Client: The target is protein farnesyltransferase/geranylgeranyltransferase type-1 subunit alpha, from Neoptera.

Target sequence: MNTQKNYQVWHHRRVVVEWLNDPEDELNITAEVLEIDAKNYHAWQHRQWVVHTFGLFENELDYVTKLLNEDVRNNSAWNQRYFVLSNISNFTANLIEKEIVYTISKIISVTKNESSWNYLRGLLLHSEHGLNHPITIKFCEELYDSGHRSPYLLAFLVDHAEEMIEKGDINKIKFLNLSLKLCKELGEEHDTIRQEYWKYLAKRIKESAQE

Starting antibody Fv: VH: EVQLQQSGPELVKPGASVKMSCKASGYTVLIYGMHWVKQKPGQGLEWIGYINFYDGYTKYNEKFKGKATLTSDKSSSTAYMELSSLTSEDSAVYYCARLFLPDYWGQGTLVTVSA VL: DIVMTQSPATLSVTPGDRVSLSCRASQSIDDELHWYRQKSHESPRLLIKYANELESGIPSRFSGSGSGSDFTLSINSVEPEDVGVYYCQNHDGNIYTFGSGTKLEIK

Here is the predicted structure of the unmutated complex.
Amino acid sequence: MNTQKNYQVWHHRRVVVEWLNDPEDELNITAEVLEIDAKNYHAWQHRQWVVHTFGLFENELDYVTKLLNEDVRNNSAWNQRYFVLSNISNFTANLIEKEIVYTISKIISVTKNESSWNYLRGLLLHSEHGLNHPITIKFCEELYDSGHRSPYLLAFLVDHAEEMIEKGDINKIKFLNLSLKLCKELGEEHDTIRQEYWKYLAKRIKESAQE
Amino acid sequence: EVQLQQSGPELVKPGASVKMSCKASGYTVLIYGMHWVKQKPGQGLEWIGYINFYDGYTKYNEKFKGKATLTSDKSSSTAYMELSSLTSEDSAVYYCARLFLPDYWGQGTLVTVSA
Amino acid sequence: DIVMTQSPATLSVTPGDRVSLSCRASQSIDDELHWYRQKSHESPRLLIKYANELESGIPSRFSGSGSGSDFTLSINSVEPEDVGVYYCQNHDGNIYTFGSGTKLEIK
């Protein structure tokens, strides 16, 4: 089992697969290794190479979805999901919306899961709306209004408020007040480990808005 | 102002099928999934599965695969559940629910399977 | 699969009593434990989410504690309207599981 982490073993498998031009066993073998150690770096690297080299992306999305259904906190599975989508798509608005809905359903299930929030942010980088995507903002507002105070939700709302202030939105003062309130809530209650960061950010936002 | 309105009680014979509905109002159904829960008389709650209104994606409790079929109509904001090959074990109240953030439940649909 | 074991199965109390209901998960679920109450002939109602977060509109006499595999719902001073069956619930983003329930009765 620990030999599964040996770089030289995986490299030799790659050479053999290239020579035979036959990836048939490689997805099964990496899946077996990843079942034992879901974060095995070398197994994931080999699997990505196989999927990319032989164009096996469609089945890979199903595999990743299975892993996330088993453990939504599996950050390697979220990274693999992004790898698949970035290789098979131009990030059309329709695809981004479908992935936002999927990701939101996982965030609702486990609102303190950093991996799903990071994936959401990564998707939004490909949207013309960015952090202001209507589906995402409506979700975050409903989540906040229901009383949820996940640090990832609050941090997202701070970043959203900053974007609205930078755009010069007509409600600039409202977003300034919101961002300062949320930074205080984060530092004092919901993300106390990073209290000094939230104090710094609140000061920066306030100074920036005065300019 | 969120409401989940379920269809009325059903009295059906063994071996038949039944299809019940859950109409959602007061929120954007595309964002949230719809869950279904079974409760036999005097017994606990048992999760059946859920459906996503946006794309029709479904997830089932393994126990209910082949028994329950979840569908939806996003234009009418209505979710459906069909139960097939009914037996007396299927006699229960069936709830639809929007779980978490905030939690909302329908009033339940009583299904009675009787010869 | 995760199994949720609730105890006691039935709890008979006098109004004003402080009560505690137990839920044990078969493996660690961190804080992903939620509490519901179902009154006779009604739909279940969420009381507490994520082990200790009181749902909006739920009286402050309700509280939750625990993490990992052992969780407790407490009622500081039971009122007659608190009768019903209490369920714990877990989900991991994939499978949703309810406990067997604890029936709370007034003596």

Consultant: All structures and binding outcomes here are computed predictions, not measurements.

Client: Numbering sequentially along each chain, can you tell me whether heavy N52Y/light Y50H damages the interface?

Consultant: Yes, predicted binding suffers. Neither this design nor its parent, the starting antibody, is placed reliably on the target, so contacts cannot explain why.

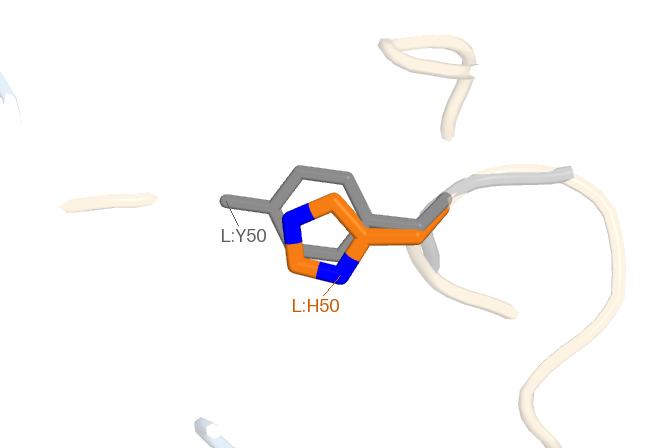
Light Y50H, with the old side chain gray and the new orange; target residues, blue elsewhere, are too distant to appear. Here and below, any dashes link polar atoms that lie close in one sampled model; the description keeps to bonds found in a majority of the models.

Client: I'm considering ordering light G93N/N94G. Does it bind better or worse than the parent?

Consultant: Neither; the prediction is about the same. The binding position remains uncertain, and the parent stays.

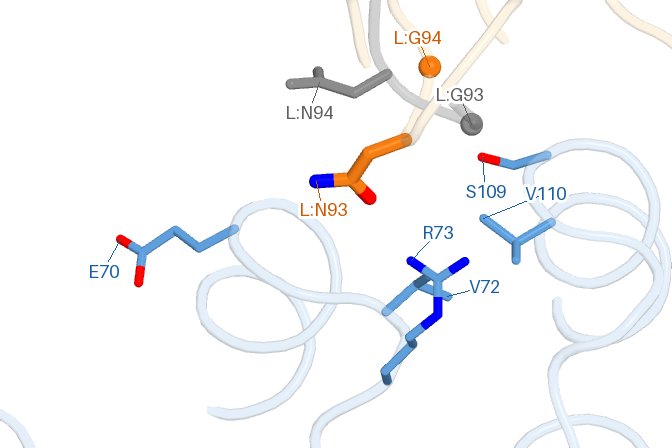
Light G93N/N94G, with target R73, S109 and V110.

Client: Does heavy T28E/Y57D bring stronger binding?

Consultant: Yes, far stronger binding is predicted, and this becomes the parent. The antibody now has a defined position, with heavy D57 against target N69 and heavy E28 making no consistent contact. A small acid may suit the area near target K106 better than tyrosine, though either change could be responsible.

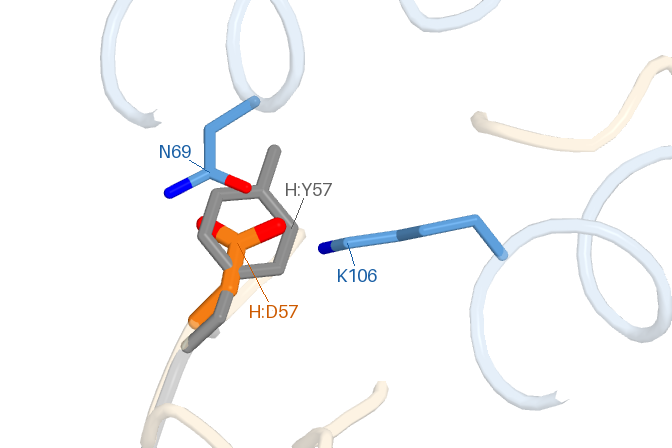
Heavy Y57D, with target N69 and K106.

Client: Light H91 grazes target S109, and light N94 has no stable contact. Does light H91V/N94I harm the interface?

Consultant: No, it is predicted to benefit binding, and both changes carry forward. Light V91 has no lasting contact, but light I94 rests on target S109, and their backbones share a hydrogen bond. Heavy F100 takes over target I108 and L143 from heavy L101, which moves to target S146, while light D31 loses a salt bridge to target K112. The gain may reflect this wider repacking.

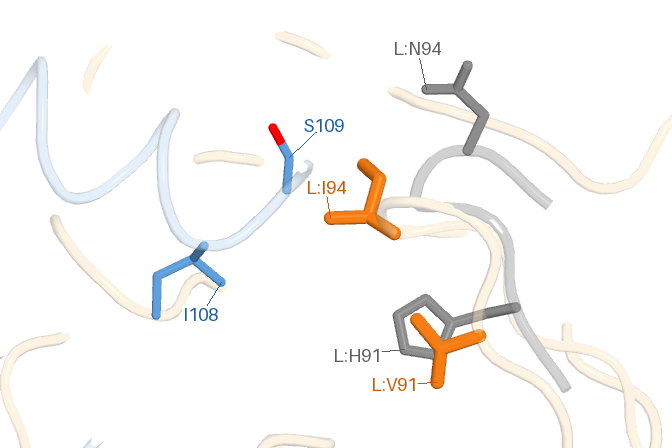
Light H91V/N94I, with target I108 and S109.

Client: Heavy D55 hydrogen-bonds to target N69 and forms a salt bridge with target K106; light G93 brushes target S109. Would heavy D55Q/light G93Y be a better or worse one to order?

Consultant: Far worse; predicted binding drops, and the antibody loses its reliable placement. Removing the charge facing target K106 could explain that, as could crowding from the tyrosine.

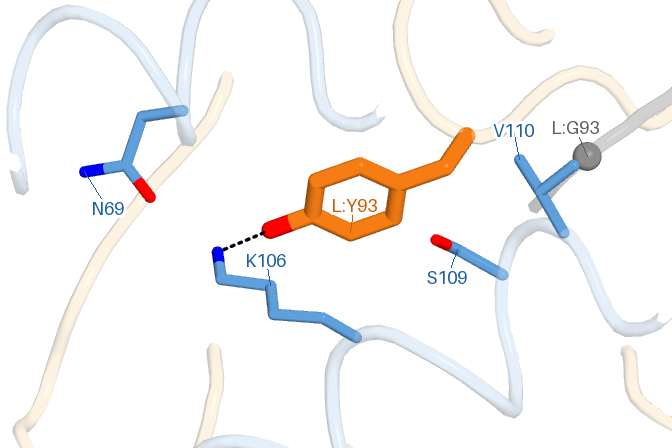
Light G93Y, with target N69, K106, S109 and V110.

Client: Light E53 only just reaches target G147, as light G93 does target S109. Does light E53K/G93D strengthen binding?

Consultant: Yes, modelled binding is stronger, making this the parent. Light K53 lies against target G147, and light D93 forms a salt bridge with target R73. Light D30 and D31 also gain bridges to target K112. Better charge matching is a plausible reason, with neither change isolated.

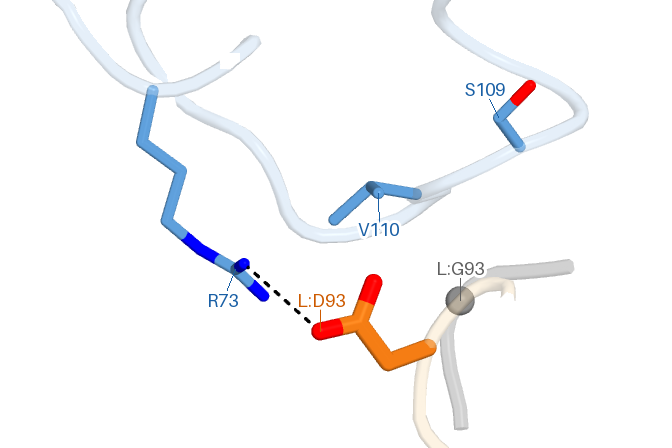
Light G93D, with target R73, S109 and V110.

Client: Heavy E28 has no regular partner, while light D93 pairs with target R73. Does heavy E28T/light D93I damage the interface?

Consultant: Yes, binding is expected to suffer. Heavy T28 also lacks a partner, light I93 merely skims target R73 and S109, and light I94 comes off target S109. Those light-chain losses probably outweigh a new contact between heavy I31 and target I108, although the heavy change may contribute.

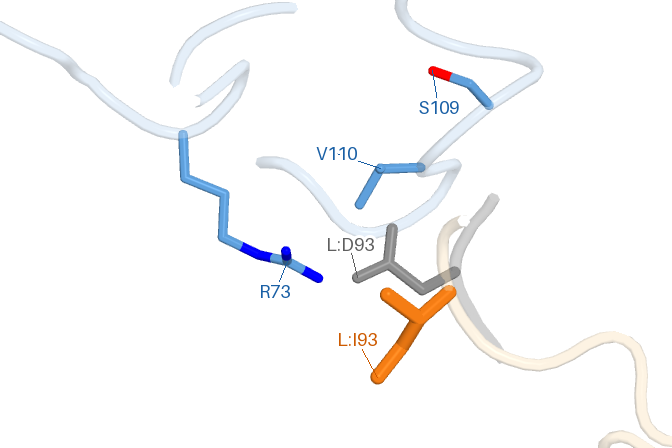
Light D93I, with target R73, S109 and V110.

Client: Heavy D57 touches target N69 and now bridges to target K106; heavy L101 rests on target S146. If I order heavy D57Y/L101E, is binding better or worse?

Consultant: Worse; computed binding falls sharply. Heavy Y57 hydrogen-bonds to the backbone of target N69, and heavy E101 to target S146. However, the salt bridge goes, heavy K59 loses its bond to target N69, and light Y50 and K53 leave target H148 and G147, respectively. The new bonds apparently cannot repay these losses.

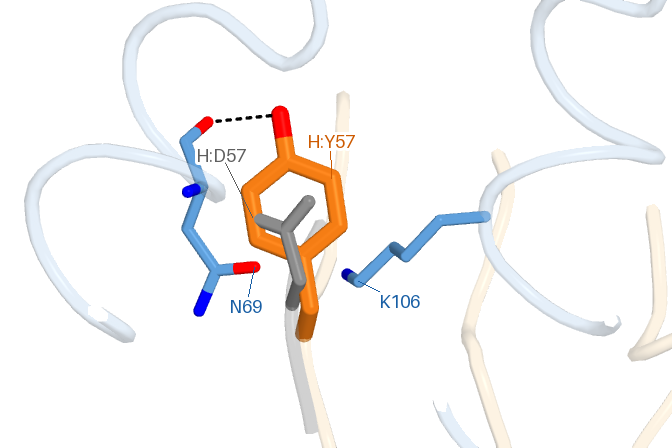
Heavy D57Y, with target N69 and K106.

Client: Light D93 pairs with target R73, and light I94 sits against target S109. Does light D93G/I94P bind more strongly?

Consultant: No; predicted binding roughly matches the parent, which stays. Light G93 grazes target S109 and V110, and light P94 settles on target V110. Heavy Y50 gains target S109, and heavy L101 shifts back to target I108 and L143. Such repacking may offset the missing salt bridge.

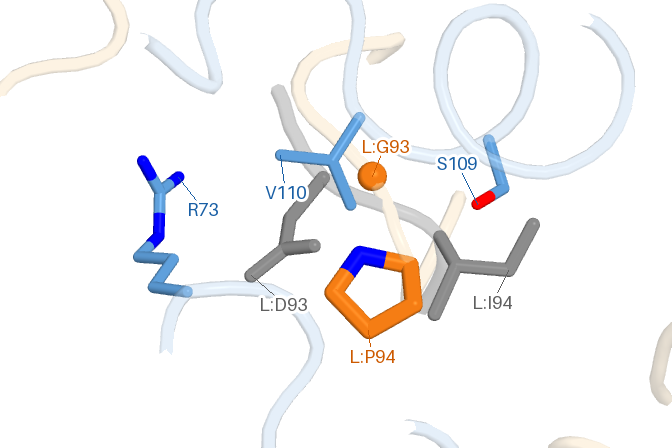
Light D93G/I94P, with target R73, S109 and V110.

Client: Heavy N52 hydrogen-bonds to target S105, and light D30 bridges to target K112. Does heavy N52L/light D30E hurt the interface?

Consultant: Yes, predicted binding suffers badly. Light E30 keeps the bridge, but heavy L52 lies against target K106 with a side chain that cannot hydrogen-bond. Heavy I31 and light I94 also lose their packing. The missing bond to target S105 is the likelier cause.

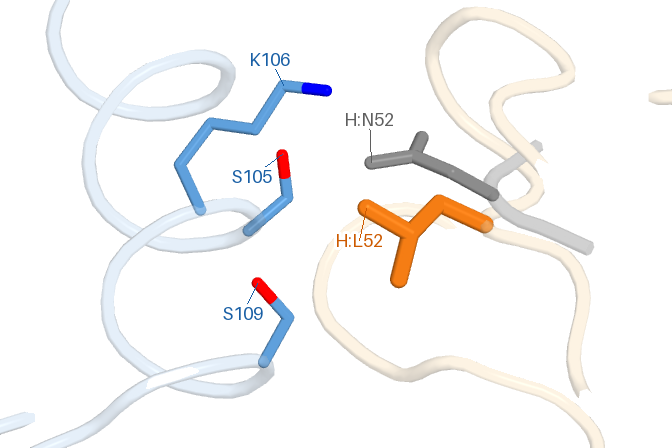
Heavy N52L, with target S105, K106 and S109.

Client: Heavy I31 contacts target I104, and heavy N52 bonds to target S105. I'm weighing heavy I31K/N52F: better or worse than the parent?

Consultant: Much worse in the prediction, with no dependable placement. The pair puts a charge beside a hydrophobic residue and replaces a small polar group with a ring; either could be costly.

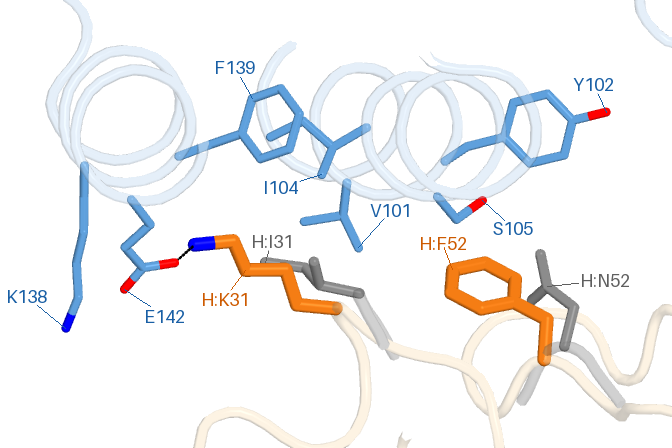
Heavy I31K/N52F, with target residues including I104, S105 and F139.

Client: Heavy Y32 lies on target I108 and hydrogen-bonds to target E142, while heavy N52 bonds to target S105. Does heavy Y32S/N52Q give stronger binding?

Consultant: No, modelled binding weakens greatly. Heavy S32 hardly reaches target I108, and heavy L101 moves onto target I108, F139 and E142. Heavy Q52 still bonds to target S105, through that residue's backbone. Losing the tyrosine may be the problem, or the longer amide may fit poorly.

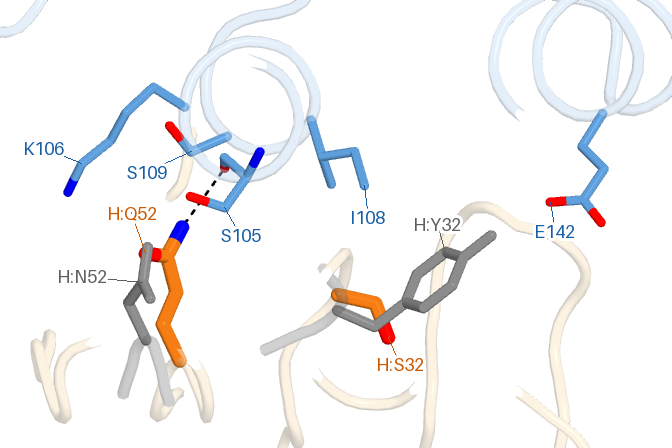
Heavy Y32S/N52Q, with target residues including S105, I108 and E142.

Client: Starting from those same contacts, does heavy Y32P/N52T damage the interface?

Consultant: Yes, binding is expected to suffer severely, and no trustworthy placement emerges. Proline removes the aromatic ring and hydroxyl and may distort the loop, while threonine may not reach target S105.

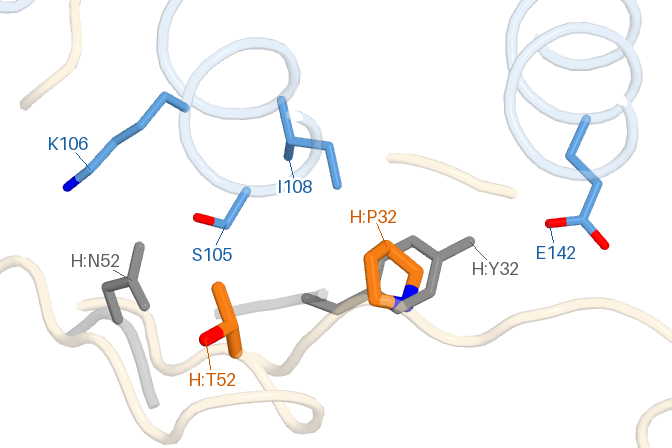
Heavy Y32P/N52T, with target S105, K106, I108 and E142.

Client: Heavy D55 bridges to target K106, and light E32 to target K112. Before I order heavy D55L/light E32S, does it bind better or worse?

Consultant: Worse; predicted binding drops steeply. Heavy L55 rests on target Y102, light S32 has no steady partner, and heavy Y54 loses target K98 and Y102. Some contacts form elsewhere, but they probably cannot replace the charge pairing.

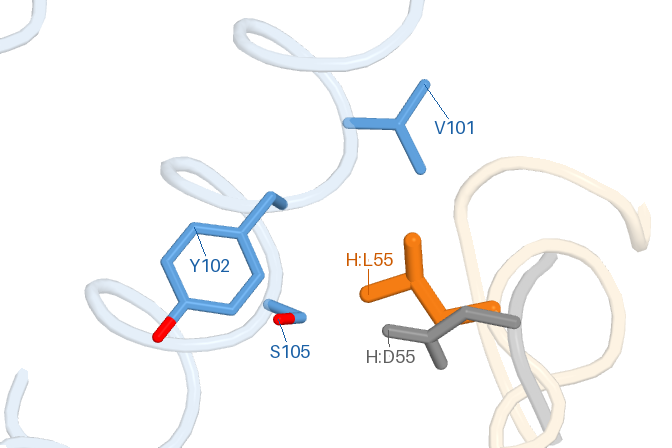
Heavy D55L, with target V101, Y102 and S105.

Client: With heavy D55 paired to target K106 and heavy L101 on target S146, does heavy D55N/L101R improve binding?

Consultant: No, computed binding is far weaker, and the placement becomes uncertain. Asparagine keeps aspartate's shape, hinting that charge matters, but a long, charged arginine near the target's hydrophobic patch could also be responsible.

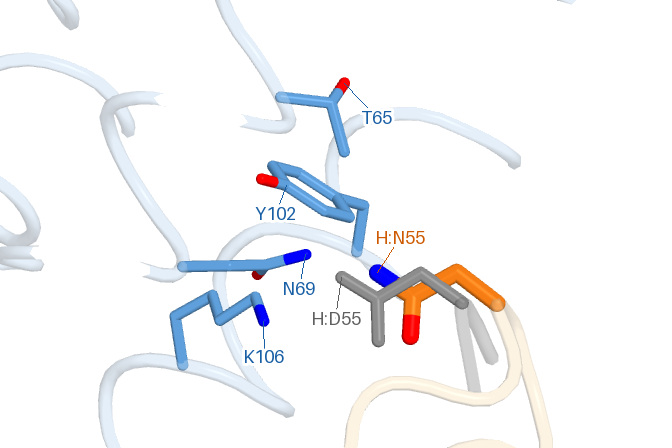
Heavy D55N, with target T65, N69, Y102 and K106.

Client: Heavy F53 has no consistent contact; heavy Y54 lies against target V101 and Y102 and hydrogen-bonds to the backbone of target K98. Does heavy F53L/Y54N harm the interface?

Consultant: No, predicted binding holds, and the parent stays. Heavy L53 remains unengaged, while heavy N54 keeps only target Y102. This suggests that neither ring is essential.

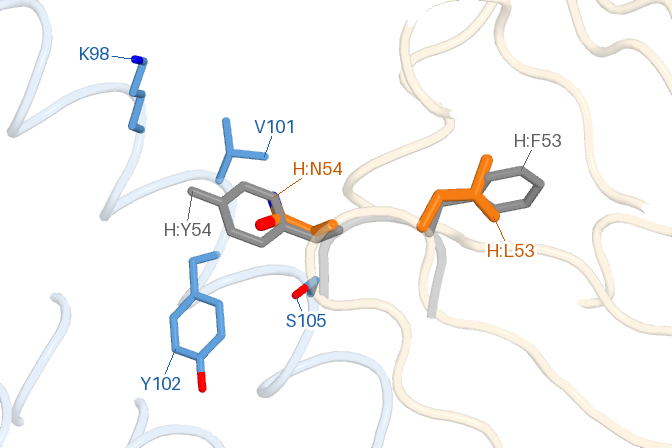
Heavy F53L/Y54N, with target K98, V101, Y102 and S105.

Client: Which design is best overall?

Consultant: The one carrying heavy T28E/Y57D and light E53K/H91V/G93D/N94I, which is predicted to bind far better than the start.

Its sequence: VH: EVQLQQSGPELVKPGASVKMSCKASGYEVLIYGMHWVKQKPGQGLEWIGYINFYDGDTKYNEKFKGKATLTSDKSSSTAYMELSSLTSEDSAVYYCARLFLPDYWGQGTLVTVSA VL: DIVMTQSPATLSVTPGDRVSLSCRASQSIDDELHWYRQKSHESPRLLIKYANKLESGIPSRFSGSGSGSDFTLSINSVEPEDVGVYYCQNVDDIIYTFGSGTKLEIK

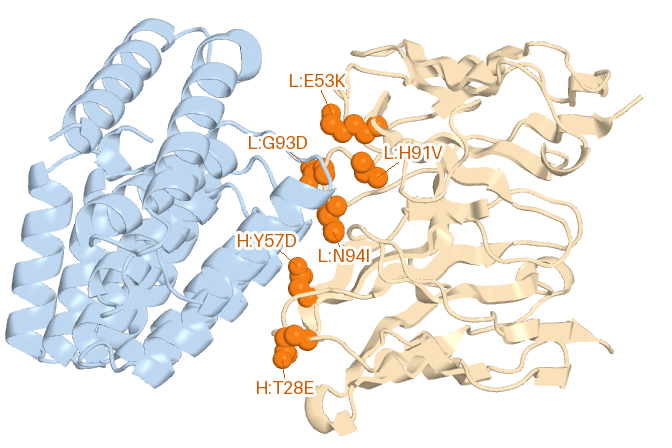
The final complex, with the target pale blue, the binder pale orange and side chains changed from the start as orange spheres.

Client: What does this target want from a binder?

Consultant: The predictions favor acids facing its basic residues: heavy D55 and D57 at target K106, and light D30, D31 and E32 at target K112. Light D93 suits target R73, though glycine there with proline at light 94 does about as well.

They also favor hydrophobic packing: heavy I31 on target I104, heavy F100 on target I108 and L143, heavy L101 on target S146, and light I94 on target S109. Heavy Y32 offers both a ring for target I108 and a hydrogen bond for target E142, and the small amide of heavy N52 fits target S105. Heavy 53 and 54 tolerate smaller residues.

The predictions argue against removing the acids at heavy 55 and 57, replacing heavy Y32 or N52, or putting a charge at heavy 31 or 101. Every change comes paired with another, so these single-position preferences remain inferences.